Designing a minibinder for the UPF0254 protein Abm4_0013

A phenylalanine sits in a loop of Abm4_0013, a UPF0254 protein from Methanobacteriales, offering an aromatic ring in a site otherwise rich in charged side chains. The starting design, an 87-residue minibinder, laid its second and third helices against that ring. Every structure and every effect on binding described here was computed by a predictive model, and none was measured.

Target sequence: MIRIATAECFTHGKIGREIHALAQSYEGNFGRDYIKNPKEFGDFDYNDIGLVCGLFIPTIDAVKTVLQVENPPEPKTLIKGIKVYDEEGDKKVSKIMAEAVKNITDSDIAIGTTAGIGRGGICILTDDYSIVTTTDVFSDLRENNSEELYNRQEDGIRKALRILLYLLNNDFKSIEDMDNVSIEKI

Starting binder: SLQDEEDLEKLAEIEEVLEELLEEFEENLDNQEVQEEIFERLARDVSDAIDEIKNPQIKQAAKRAQVQYGNTMDALRAAAKAARAAQ

The phenylalanine is target F138, and binder residues F39, L42, A43, Q66 and N71 surrounded it at the outset. Each variant was made by editing the running best, initially the starting design, and was compared with it.

The first variant combined R44D in helix 2 with G70T in helix 3, and computed binding went down sharply. Binder R44 had rested against target D86, while G70 had grazed target F138. The variant could not be placed reliably, so its contacts are unknown. An aspartate may have repelled D86, or threonine may have crowded the ring.

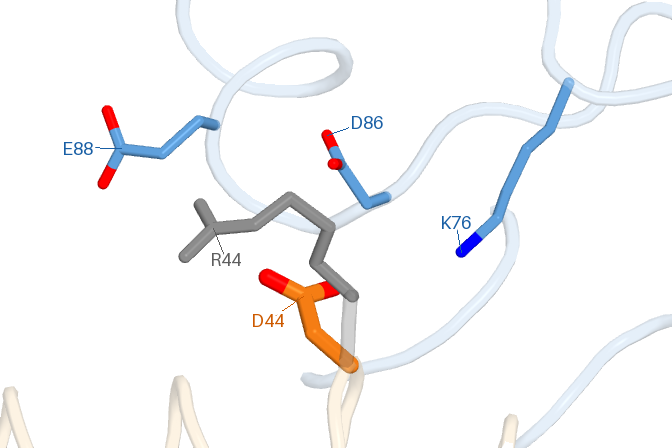
R44D near target K76, D86 and E88, with the old side chain in gray, the new one in orange and target residues in blue. Dashes in these pictures mark polar contacts in a single prediction; the discussion ignores those that don't recur across predictions.

R77D, in helix 3, gave a far poorer predicted binder. Binder R77 had been close to the like charge of target R119, so an acid might have seemed a good match, but no dependable binding mode emerged. Repulsion from target acids such as D136 and D179 is one possible reason.

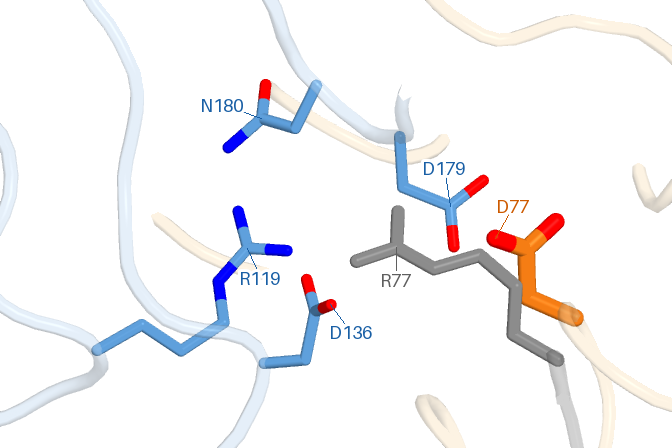
R77D with target R119, D136, D179 and N180.

Together, E36H and R44Y were predicted to impair binding severely. In helix 2, binder E36 had formed salt bridges to target K91 and R119 and a hydrogen bond to N180. The new complex was uncertain, but a mostly neutral histidine would probably give up those bridges, and tyrosine removed a positive charge beside target D86.

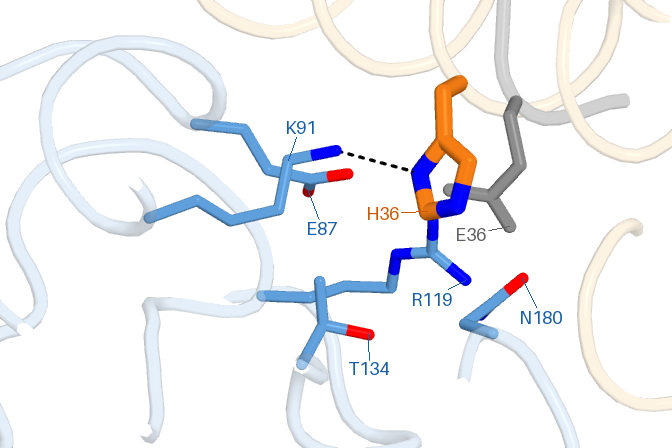
E36H among target E87, K91, R119 and N180.

With D74K alone, computed binding fell steeply. Binder D74, in helix 3, had touched target D136 and hydrogen-bonded to the backbone of F138. A lysine side chain cannot accept a hydrogen bond, which may be why the binder no longer found a clear position.

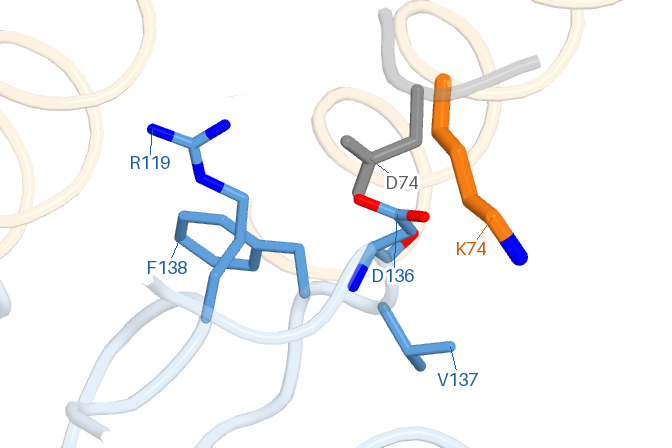
D74K beside target R119, D136, V137 and F138.

Pairing Q60K with D74K also made a much poorer predicted binder, with no settled placement. Binder Q60, earlier in helix 3, had hydrogen-bonded to target E143. A lysine could in principle pair with that acid, but it did not make up for D74K.

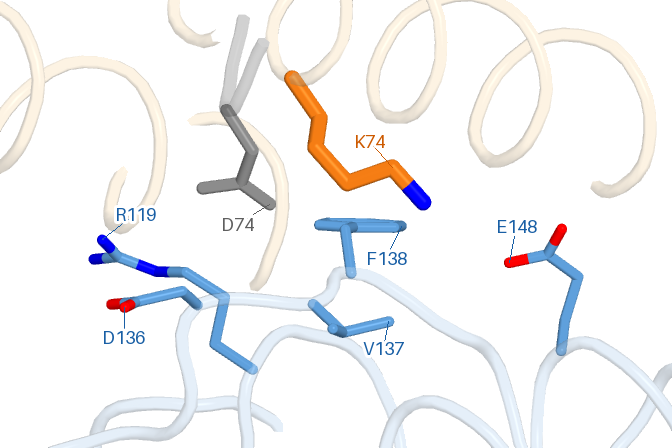
D74K with target R119, D136, V137, F138 and E148.

A variant carrying A43V, K63R and D74Y was expected to be a far weaker binder. Binder A43 had nestled against target E87, I117 and F138, where valine may not fit. Arginine kept a positive charge at position 63, near target R142, and tyrosine removed the carboxylate that had held the target backbone. Without a trustworthy structure or single edits, these effects could not be separated.

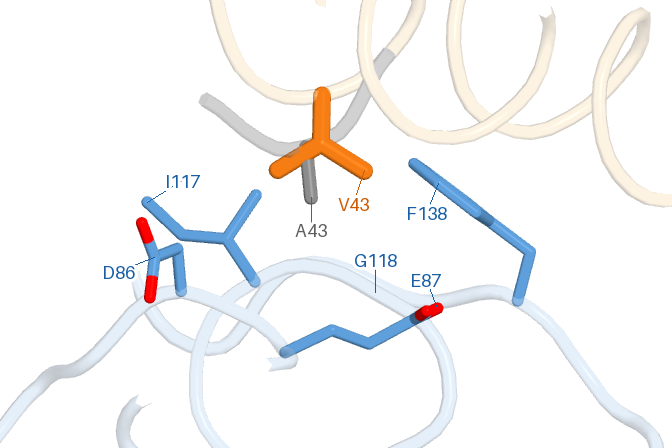
A43V against target E87, I117, G118 and F138.

E36S, R44Y and R64S together sent computed binding far down and left the binder's position unresolved. Short, neutral serines could not reproduce the salt bridges from binder E36 to target K91 and R119, or from binder R64 to target E148. Lost charge pairing is a plausible cause, though no one edit can be blamed.

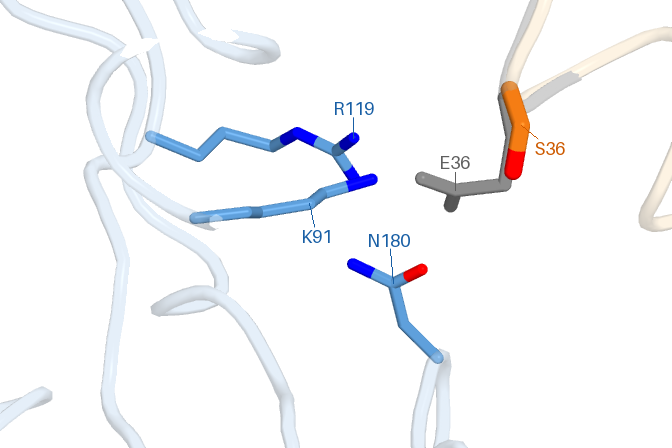
E36S near target K91, R119 and N180, with the variant laid onto the earlier design's pose.

K63L, in helix 3, was predicted to improve binding. Binder K63 had leaned on target E143 while holding its charge close to R142. Leucine lay against both, probably keeping a useful hydrocarbon contact without the repulsion. Binder S47 gained a hydrogen bond to target R142, and binder Q60 gained one to the backbone of target E143, although binder N71 lost its packing against F138. This variant became the running best.

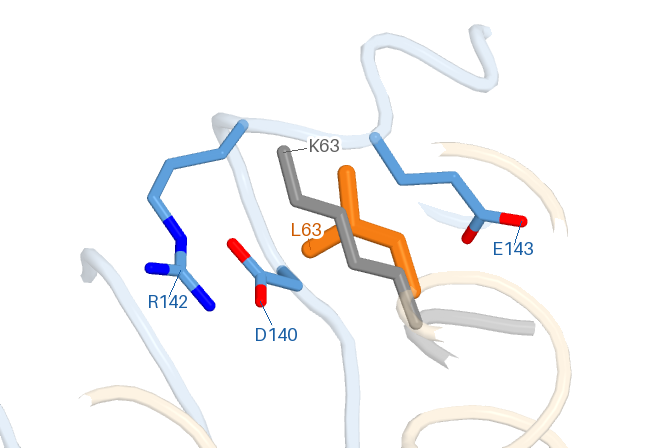
K63L beside target D140, R142 and E143.

Next came F39I with K81Q, a much poorer predicted binder. The ring of binder F39 had lain against target R119 and F138, and binder K81 had formed a salt bridge with target D179. No reliable complex was obtained. Isoleucine lacks the flat aromatic face and glutamine lacks the charge, so either loss could have mattered.

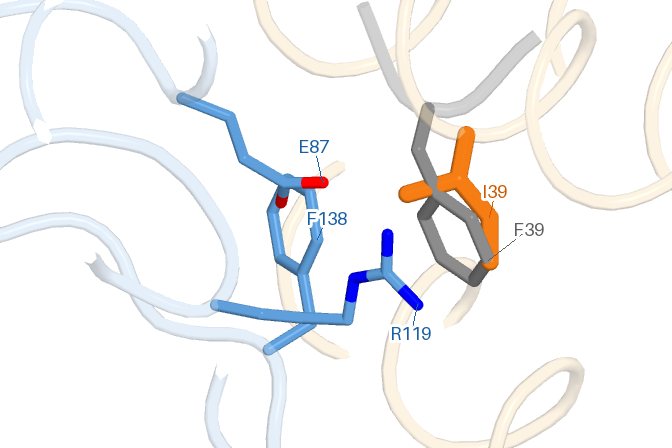
F39I with target E87, R119 and F138.

G70M on its own drove computed binding down sharply. Binder G70 had only brushed target F138, which might suggest a gap worth filling. With methionine there, however, the binder had no convincing placement, so the ring probably needs the room that glycine leaves.

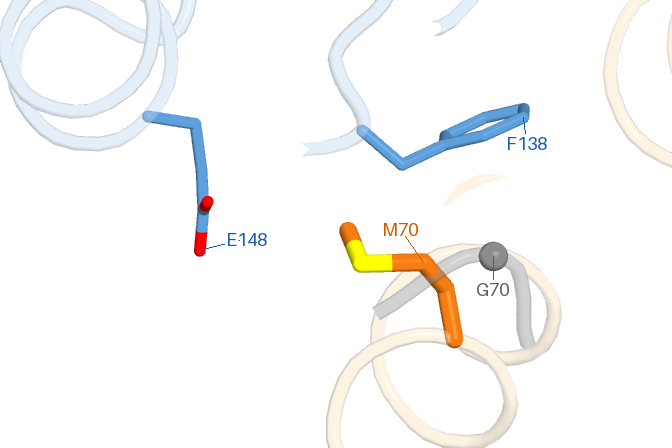
G70M with target F138 and E148.

R77K left computed binding essentially unchanged. The binder's lysine stayed near the positive charge of target R119 and added a contact with D179. Set beside R77D, this suggests that the position accepts either basic residue more readily than an acid. The running best kept R77.

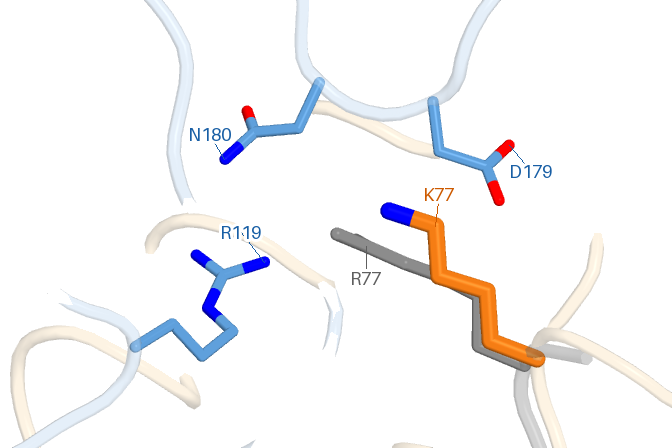
R77K near target R119, D179 and N180.

The combination of E40D, D48L and L63M was predicted to impair binding greatly. In helix 2, the shorter binder D40 lost the salt bridge to target K91 and sat near the like charge of E87. Binder L48 traded a salt bridge with target K76 for a glancing contact. Binder M63 still lay against target R142 and E143, but the hydrogen bond from binder S47 to R142 disappeared. New contacts from binder V67 to target E148 and binder R77 to target D179 apparently did not compensate.

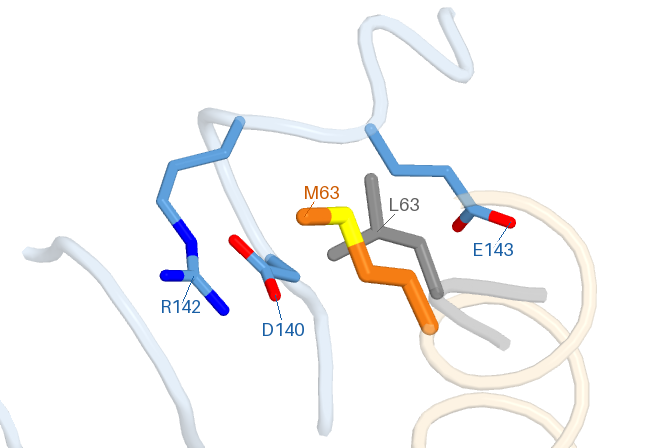
L63M beside target D140, R142 and E143.

With F39Y and E40A, computed binding went up. Binder Y39 preserved the aromatic contact with target R119 and F138, while A40 gave up the salt bridge to target K91 and only skimmed E87. The contacts do not readily explain the gain, though removing an acid near E87 may have helped. Both edits joined K63L in the running best.

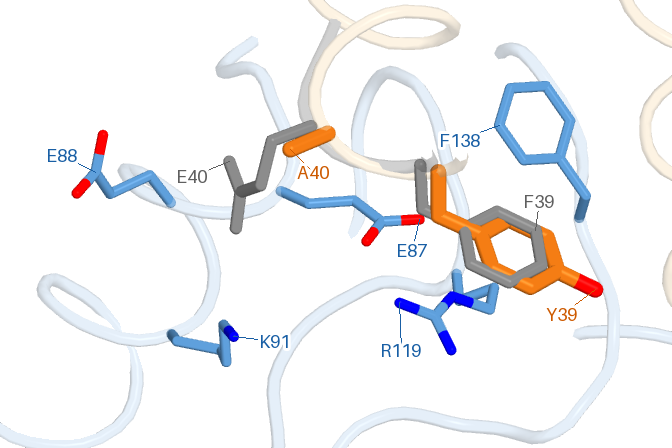
F39Y and E40A with target E87, E88, K91, R119 and F138.

Q32N, Q35L and R64Q together yielded a better predicted binder. In helix 2, binder position 32 exchanged a hydrogen bond to target N180 for contact with D179, and position 35 had no lasting target contact before or after. Binder R64, by then only grazing target E143 and N145, became a glutamine that settled against E143. Binder R77 also lost a hydrogen bond to target N180. Closer packing may have helped, but no edit was isolated, and all three passed into the running best.

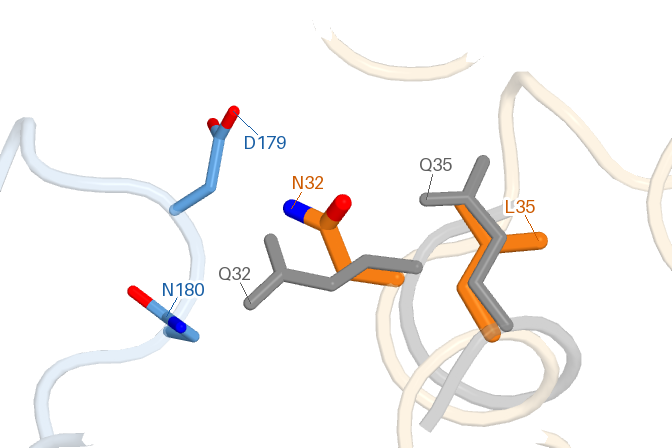
Q32N and Q35L with target D179 and N180.

The G70H variant was expected to be a much weaker binder, and its position on the target was uncertain. Histidine put a rigid ring where binder G70 had lightly met target F138. Its chemistry differs from that of methionine or threonine, so added bulk is the simplest shared explanation.

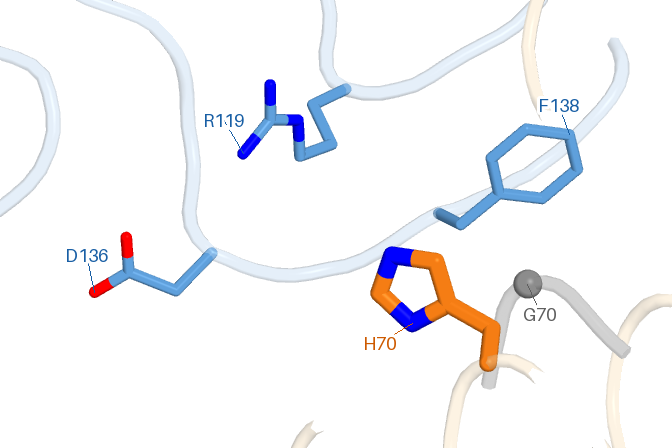
G70H near target R119, D136 and F138.

Q64N with D74H lowered computed binding. The shorter binder N64 scarcely reached target E143. Binder D74 had lain against target V137 and F138 and bonded to the F138 backbone, whereas histidine contacted D136 and bonded to its backbone instead. Binder Y39 lost touch with target F138, and binder Q60 lost its bond to the backbone of target E143. These losses seem to have outweighed a new salt bridge from binder R44 to target E88 and renewed packing of binder N71 against F138.

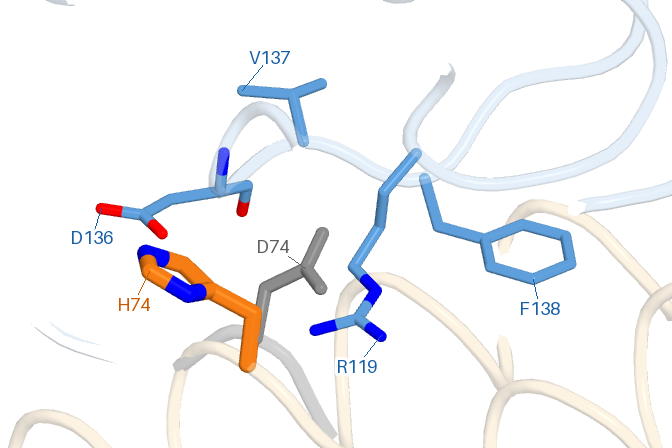
D74H beside target R119, D136, V137 and F138.

R44A, D51Y and L63K were together predicted to impair binding heavily, and gave no credible complex. The edits removed the arginine beside target D86, took away the acid that bridged to target K76 and R142, and restored a lysine near R142. The earlier K63L result suggests that the reversal contributed, but its share is unknown.

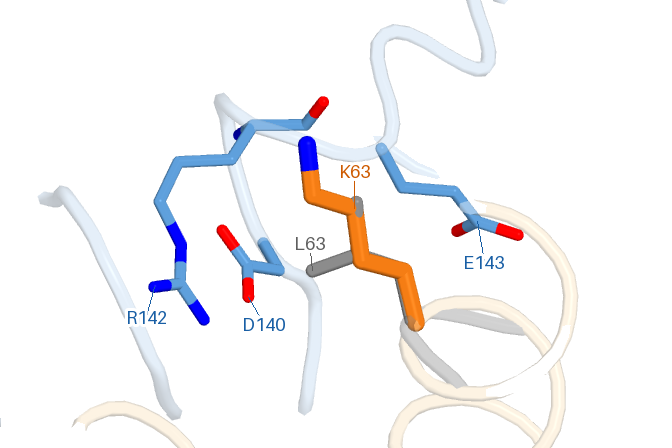
L63K near target D140, R142 and E143, with the variant superimposed on the earlier design's pose.

V67E, in helix 3, made a far poorer predicted binder with no well-defined placement. Binder V67 had fitted against target S139, D140 and E143. A longer, negatively charged side chain would probably be repelled by those acids.

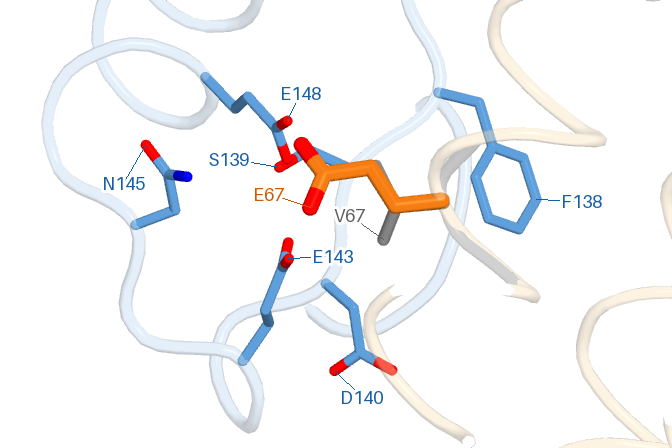
V67E among target F138, S139, D140, E143 and E148, with the variant overlaid on the earlier design's pose.

The best design overall carried Q32N, Q35L, F39Y, E40A, K63L and R64Q. It was expected to be a much stronger binder than the starting design, and its interface was predicted with confidence.

Final binder: SLQDEEDLEKLAEIEEVLEELLEEFEENLDNNEVLEEIYARLARDVSDAIDEIKNPQIKQAALQAQVQYGNTMDALRAAAKAARAAQ

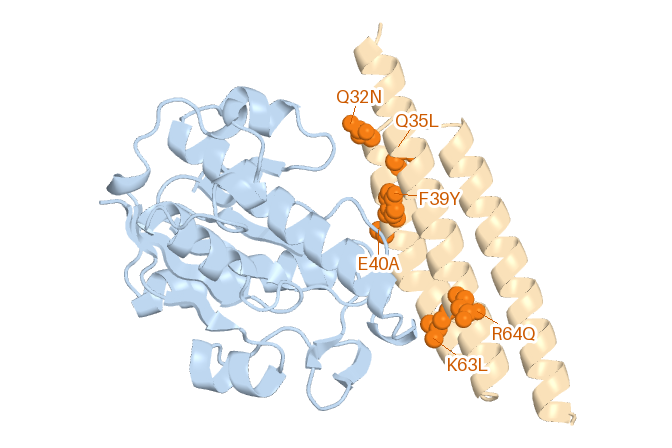
The whole final complex, with the target in pale blue, the binder in pale orange and side chains that differ from the start as orange spheres.

Against this target, the predictions favor a binder that surrounds F138 without crowding it. On the binder, that means an aromatic ring at 39, leucine at 42, a small residue at 43 and glycine at 70, with N71 and D74 hydrogen-bonding to the target's F138 backbone. Single edits support the choices at 70 and 74, while the others rest on contacts or combined edits. Along target S139 to E143, uncharged binder side chains are favored: leucine at 63, valine at 67 and glutamines at 60 and 64.

Around that center, the favored design kept binder E36 paired with target R119, binder D48 and D51 with target K76, D51 also with target R142, and binder K81 and R84 with target D179. It also kept binder R44 beside target D86, whereas the salt bridge from position 40 was dispensable. The predictions argue most directly against bulk at binder position 70, lysine at 63 or 74, and an acid at 67 or 77.